The target is a DUF2787 domain-containing protein from the Vibrionaceae, or possibly a single domain of it. Its binding site is a group of strands with adjoining loops and helical residues, exposing both charged and aromatic side chains.

Target sequence: MNKTMPHPLLVDYLNTLIKKLDIPGYASRVALNFRISEYYRSRTGFPPVEVQLERGPSHSSHSTWRIVFVTSFSYPTENASEVDVELYFNFLRGWFYQPDAERCNLHQPKVTALYQSYEVAFLRQLALNSFDIIQATITAIDHAKAATELPYKKEKNNYGQTYH

Starting design, an 88-residue minibinder: MTTTATRTLTFDGDDETFTLTVEATNDDGAKTYRVTLTSDAGRSLEFTSPSASRQAYLGNDELRELFEEDPDAEDAFFALVDELKGEI

All structures and binding effects here are computed predictions, not measurements. Each variant is made from, and compared with, the incumbent, the best design so far. Mutated residues always belong to the binder.

## Variant 1

Is Ser51 to Asp likely to improve, impair or maintain binding?

Prediction: Likely impairs it severely. In the starting design, this loop serine rests against target Phe73 and Asp84 and hydrogen-bonds to the latter. The variant has no reliable docked position, plausibly because the new carboxylate repels target Asp84. The starting design stays.

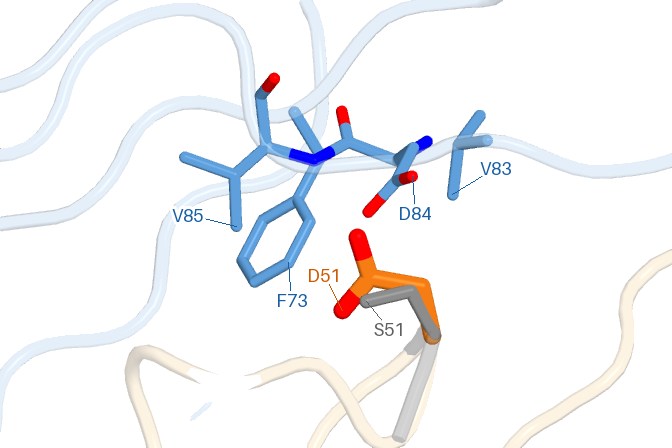
Ser51 to Asp laid onto the earlier pose near target Phe73 and Asp84, with the old side chain gray, the new orange and target residues blue. These views use one predicted model apiece and draw its polar contacts as dashes; the text goes by what most predictions agree on, which may be fewer bonds.

## Variant 2

Do Lys31 to Tyr, Glu46 to Met and Ser51 to Leu help or hurt?

Prediction: They hurt badly. Previously, the Lys31 backbone bonds to target Arg35, and Glu46 lies against target Tyr159 and Gly160. No dependable complex emerges. Leucine may be too bulky at 51, though any of the three could be responsible.

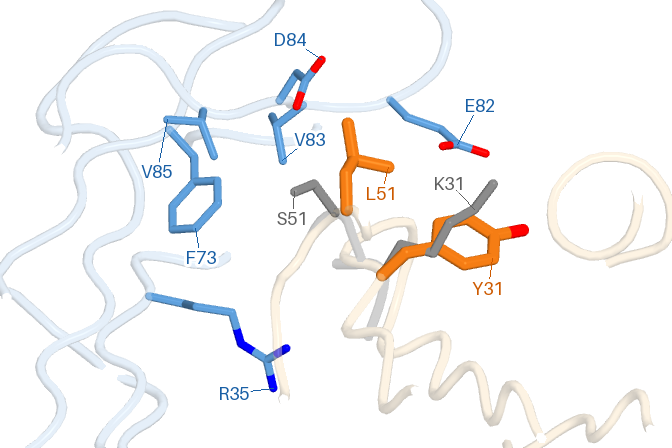
Ser51 to Leu and Lys31 to Tyr, with target Arg35, Phe73 and Asp84.

## Variant 3

Does the variant with Glu46 to Thr, Thr48 to Asn, Gly59 to Leu and Lys85 to Arg at least match the incumbent?

Prediction: Yes, and it far surpasses it. In helix 1, Gly59 only grazes the target, whereas Leu59 packs against target Val85, Tyr88 and Tyr97. Arg85 keeps the salt bridge to target Glu82. On strand 4, Thr46 makes only light contact, and Asn48 stays on target Thr137 but loses a backbone bond to target Asn33.

The binder shifts, and its Asp27 gains a salt bridge to target Arg35. Covering a hydrophobic patch with leucine is a plausible benefit, but no mutation is tested alone. All four carry forward.

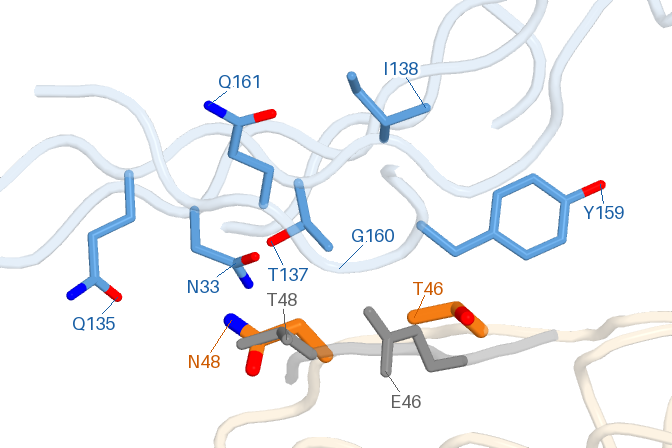
Glu46 to Thr and Thr48 to Asn, with target Asn33, Thr137 and Tyr159.

## Variant 4

Are Ala30 to Pro, Ser51 to Glu, Leu59 to Gln and Arg64 to Lys likely to improve, impair or maintain binding?

Prediction: Likely impair it greatly. The variant finds no convincing placement. Proline may distort strand 3 where Ala30 meets target Arg35 and Tyr40, glutamate brings acid toward target Asp84, and glutamine makes the Leu59 contact polar. The incumbent stands.

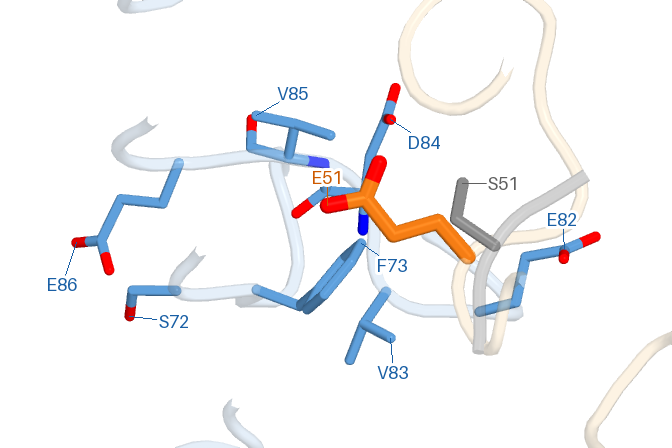
Ser51 to Glu laid onto the earlier pose, near target Phe73, Glu82 and Asp84.

## Variant 5

Do Gly29 to Ala, Lys31 to Arg and Glu62 to Lys help or hurt?

Prediction: They hurt greatly. In the incumbent, Lys31 leans on target Glu82, while Gly29 skims target Tyr40 and Glu62 skims target Arg29. The variant cannot be placed with confidence. Lys62 might repel that arginine, but such light contacts explain little.

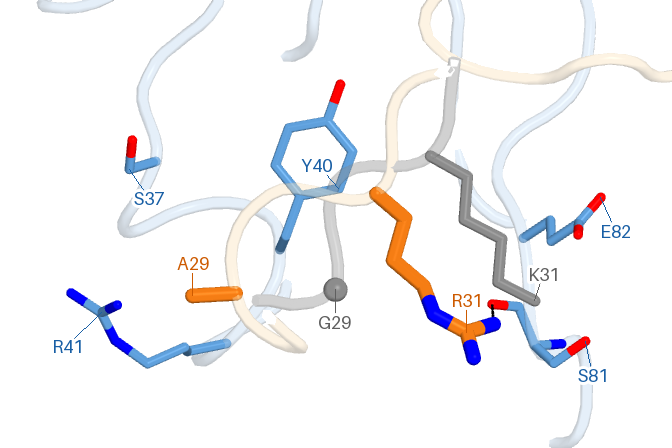
Lys31 to Arg and Gly29 to Ala, with target Tyr40 and Glu82.

## Variant 6

Does the variant with Phe47 to Tyr, Ser51 to Ala and Tyr57 to Phe clear the incumbent's bar?

Prediction: Yes, and surpasses it. Ala51 gives up serine's hydrogen bonds to target Val83 and Asp84, and nestles against target Phe73 and Asp84. This suggests that small size matters more here than a hydroxyl. Positions 47 and 57 have no lasting target contact before or after, but could act through the binder's fold. All three mutations are kept.

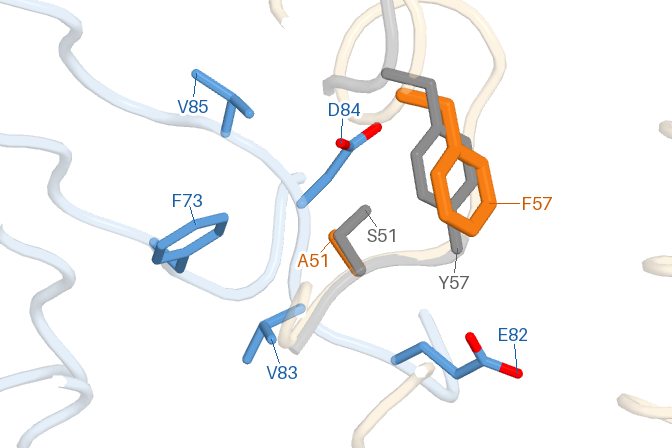
Ser51 to Ala and Tyr57 to Phe, with target Phe73 and Asp84.

## Variant 7

Are Ala30 to Glu, Ala52 to Pro and Phe78 to Tyr likely to improve, impair or maintain binding?

Prediction: Likely impair it sharply. Glu30 gains a salt bridge to target Arg35, Pro52 presses on target Glu82, and position 78 stays off the interface. However, the binder moves, breaking the bridges from Asp27 to target Arg35 and Glu62 to target Arg29. The new contacts apparently fail to compensate.

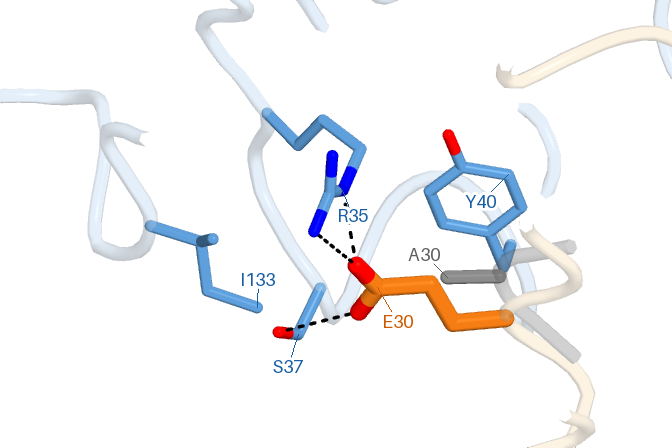
Ala30 to Glu, with target Arg35, Ser37 and Tyr40.

## Variant 8

Do Ala30 to Tyr, Arg34 to Ile, Gln55 to Leu and Glu62 to Arg help or hurt?

Prediction: They hurt. Tyr30 hydrogen-bonds to target Arg35, but Asp27 loses its bridge there. Leu55 packs against target Val85 and Tyr97, without glutamine's hydrogen bonds to target Asp84 and Tyr97. Arg62 forfeits the pairing with target Arg29, and Ile34 loses only a faint contact. Lost polar pairings probably outweigh the gains.

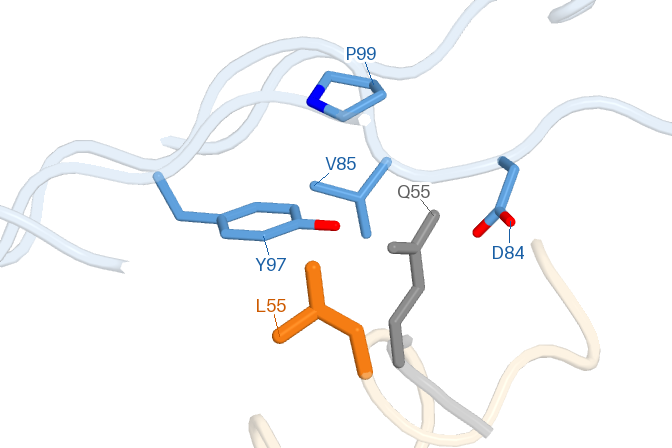
Gln55 to Leu, with target Asp84, Val85 and Tyr97.

## Variant 9

Is the variant with Asp27 to Glu, Ala52 to Ser and Ser53 to Tyr at least as good as the incumbent?

Prediction: No, it falls far short. No trustworthy binding arrangement appears. Tyrosine may crowd the loop where Ser53 hydrogen-bonds to target Asp84, and the longer Glu27 may fit target Arg35 poorly.

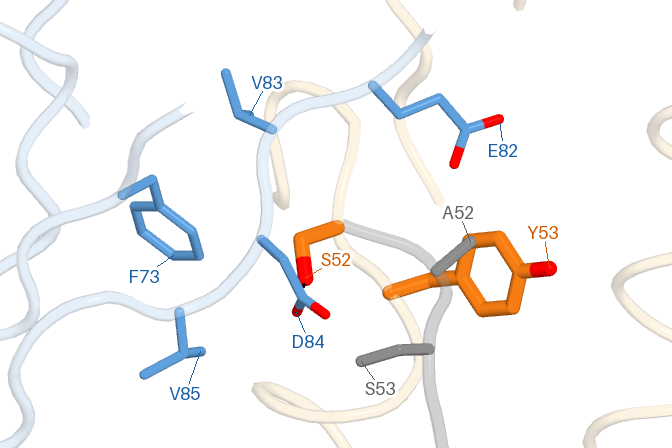
Ala52 to Ser and Ser53 to Tyr, with target Glu82 and Asp84.

## Variant 10

Is Ala51 to Asp likely to improve, impair or maintain binding?

Prediction: Likely impairs it severely. Asp51 loses alanine's packing on target Phe73 and sits close to target Glu82 and Asp84, both negative. The Asp27 bridge also disappears. Aspartate has now been tested alone in two backgrounds with the same result, making charge repulsion a reasonable inference.

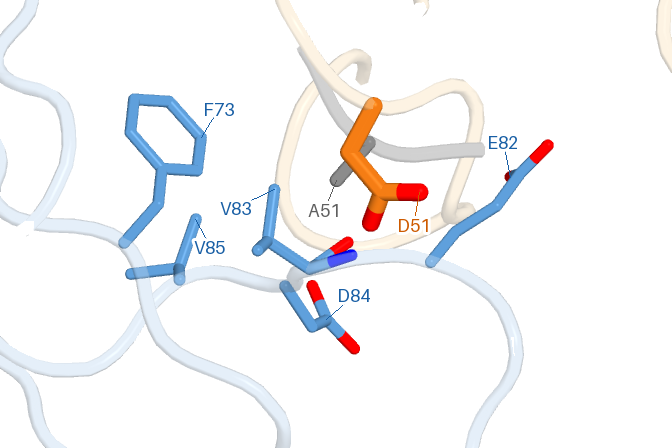
Ala51 to Asp, with target Phe73, Glu82 and Asp84.

## Variant 11

Do Gly29 to Arg, Tyr47 to Thr and Arg64 to Ile help or hurt?

Prediction: They hurt badly. Ile64 removes a positive charge near target Arg93 and Arg103 and packs against target Arg93 and Trp95, which looks favorable. Yet the binder's new Arg29 meets target Arg41, the pose changes, and Asp27 and Ala30 leave target Arg35. Thr47 only brushes the target, and losing the ring may weaken the binder's fold.

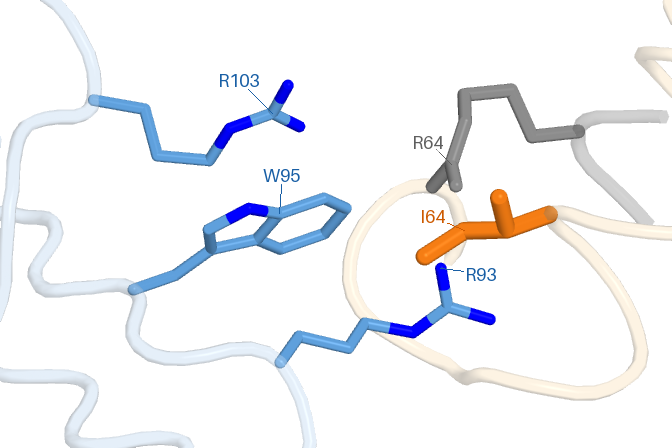
Arg64 to Ile, with target Arg93, Trp95 and Arg103.

## Variant 12

Does the variant with Asp27 to Tyr, Ala51 to Lys and Gln55 to His reach the incumbent's level?

Prediction: No, it falls far below. Docking is unreliable. Tyr27 cannot form a salt bridge with target Arg35, and His55 may not reproduce glutamine's hydrogen bonds. Lys51 would complement the nearby target acids in charge, but may be too long.

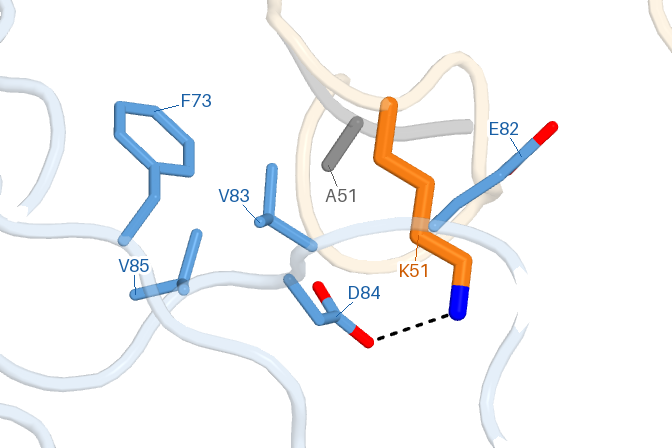
Ala51 to Lys, with target Phe73, Glu82 and Asp84.

## Variant 13

Are Arg34 to Ile, Ser44 to Thr, Ser53 to Asn and Asp61 to Glu likely to improve, impair or maintain binding?

Prediction: Likely impair it greatly. Asn53 retains the hydrogen bond to target Asp84, Glu61 retains the bridge to target Arg93, and positions 34 and 44 have little contact either way. These local changes hardly explain the drop. Elsewhere, Asp27 and Ala30 disengage from target Arg35, and Gln55 loses its bond to target Asp84.

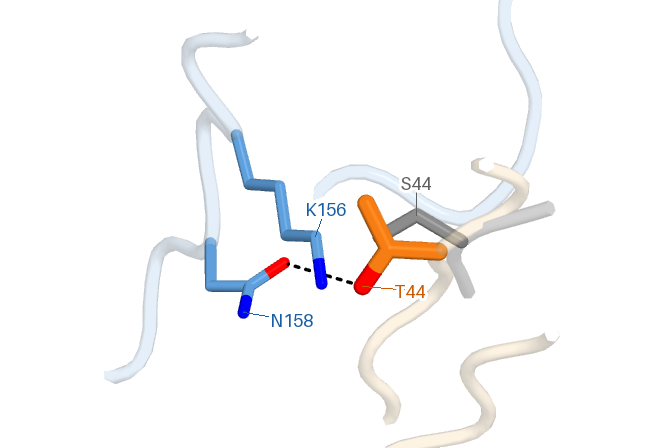
Ser44 to Thr near target Lys156 and Asn158, with the old binder laid onto the new pose.

## Variant 14

Do Leu45 to Tyr, Thr46 to Ser and Asp61 to Val help or hurt?

Prediction: They hurt. Tyr45 gains packing against target Thr139, but Ser46, a methyl group smaller, loosens the contact with target Thr137. Val61 still touches target Arg93 without balancing its charge, and Glu62 loses its bridge to target Arg29. These losses may outweigh the added ring.

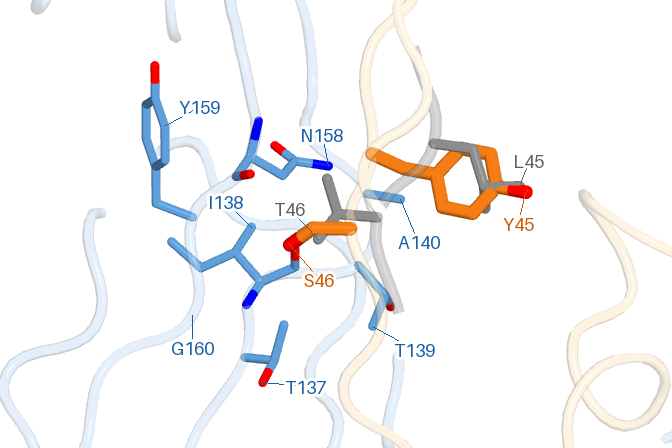
Thr46 to Ser and Leu45 to Tyr, with target Thr137 and Thr139.

## Variant 15

Does the variant with Lys31 to Arg, Ser44 to Gln and Glu62 to Tyr clear the incumbent's bar?

Prediction: No, it falls short. Arg31 preserves the bridge to target Glu82, and Gln44 adds a backbone hydrogen bond to target Tyr159. Tyr62, however, abandons target Arg29, and the binder shifts, separating Asp27 from target Arg35. The broken charge pairs are a plausible cause.

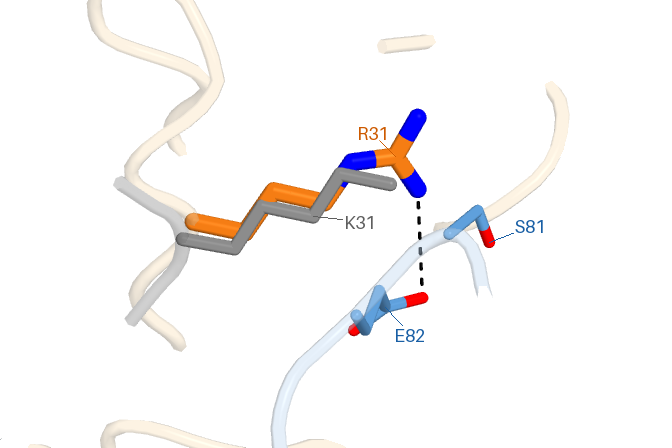
Lys31 to Arg, with target Ser81 and Glu82.

## Variant 16

Are Asp27 to Glu, Leu45 to Arg and Arg85 to Phe likely to improve, impair or maintain binding?

Prediction: Likely impair it heavily. Glu27 keeps the charge but no longer holds target Arg35, suggesting that length matters too. Phe85, in helix 3, loses the bridge to target Glu82. Arg45, like leucine, merely grazes target Thr139 and offers little in return.

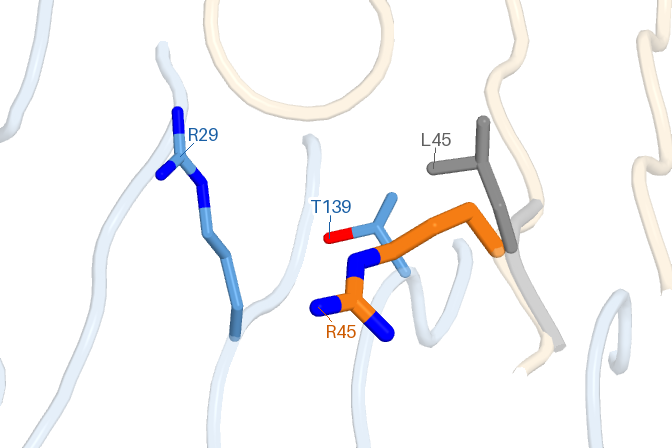
Leu45 to Arg, with target Arg29 and Thr139.

## Variant 17

Does Ser49 to Lys help or hurt?

Prediction: It helps. Ser49, on strand 4, has no persistent target contact, whereas lysine reaches target Glu50, packing against it and forming a salt bridge. Backbone bonds also form from Asn48 to target Asn33 and Leu59 to target Tyr88, although Gln55 loses its hydrogen bond to target Tyr97. This lone mutation earns the credit, probably through its added charge pair, and carries forward.

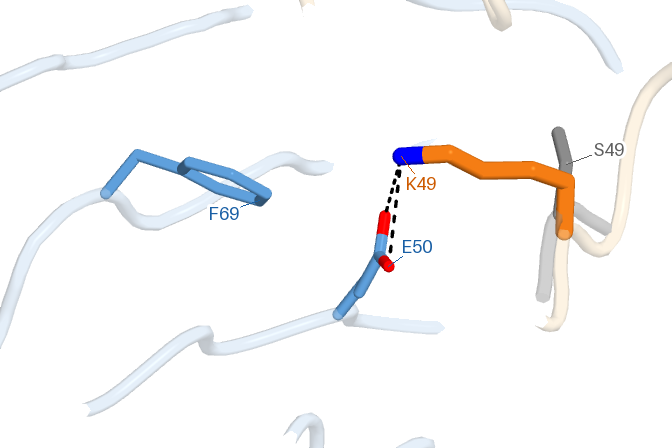
Ser49 to Lys, with target Glu50 and Phe69.

## Variant 18

Does the variant with Asp28 to His, Arg34 to Lys, Leu59 to Phe and Glu62 to Asp at least match the incumbent?

Prediction: No, it falls short. Phe59 keeps contact with target Tyr88 and Tyr97 but loses target Val85 and the backbone bond, so a flat ring may fit less well. Asp62 still pairs with target Arg29, and positions 28 and 34 remain peripheral. The Asp27 bridge also breaks, leaving the cause uncertain.

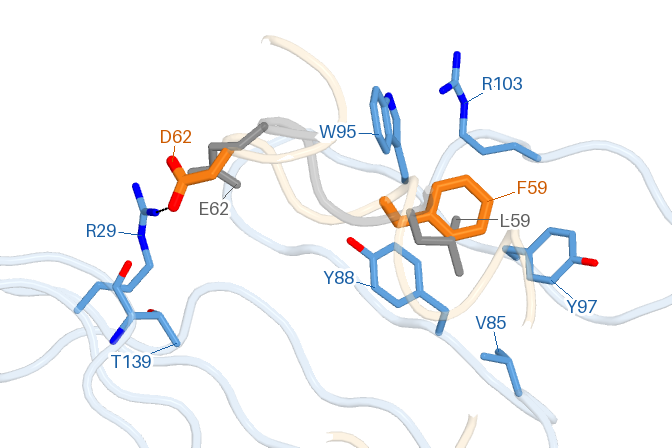
Leu59 to Phe and Glu62 to Asp, with target Arg29, Val85, Tyr88 and Tyr97.

## What the target wants

The overall best is variant 17, which includes the mutations of variants 3 and 6. It has a confidently modelled interface and is predicted to bind far better than the starting design.

Final sequence: MTTTATRTLTFDGDDETFTLTVEATNDDGAKTYRVTLTSDAGRSLTYNKPAASRQAFLLNDELRELFEEDPDAEDAFFALVDELRGEI

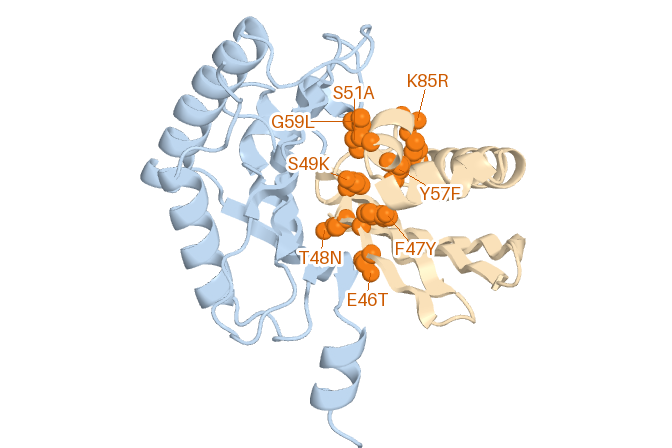
The final complex, with the target pale blue, the binder pale orange and side chains that differ from the start as orange spheres.

The predictions favor complementary charges: binder Asp27, Asp61 and Glu62 opposite target Arg35, Arg93 and Arg29, binder Lys31 and Arg85 opposite target Glu82, and binder Lys49 opposite target Glu50.

They also favor close packing: binder Leu59 on target Val85, Tyr88 and Tyr97, Ala30 against target Arg35 and Tyr40, and Thr46 and Asn48 along target Thr137. In the binder's loop, Pro50 and a small, uncharged residue at 51 meet target Phe73, while Ser53 hydrogen-bonds to target Asp84.

The clearest thing to avoid is aspartate at binder position 51. Because the other mutations come in groups, the evidence is weaker against bulk at 51 or 53, replacing Leu59, or giving up a salt bridge, particularly that of Asp27.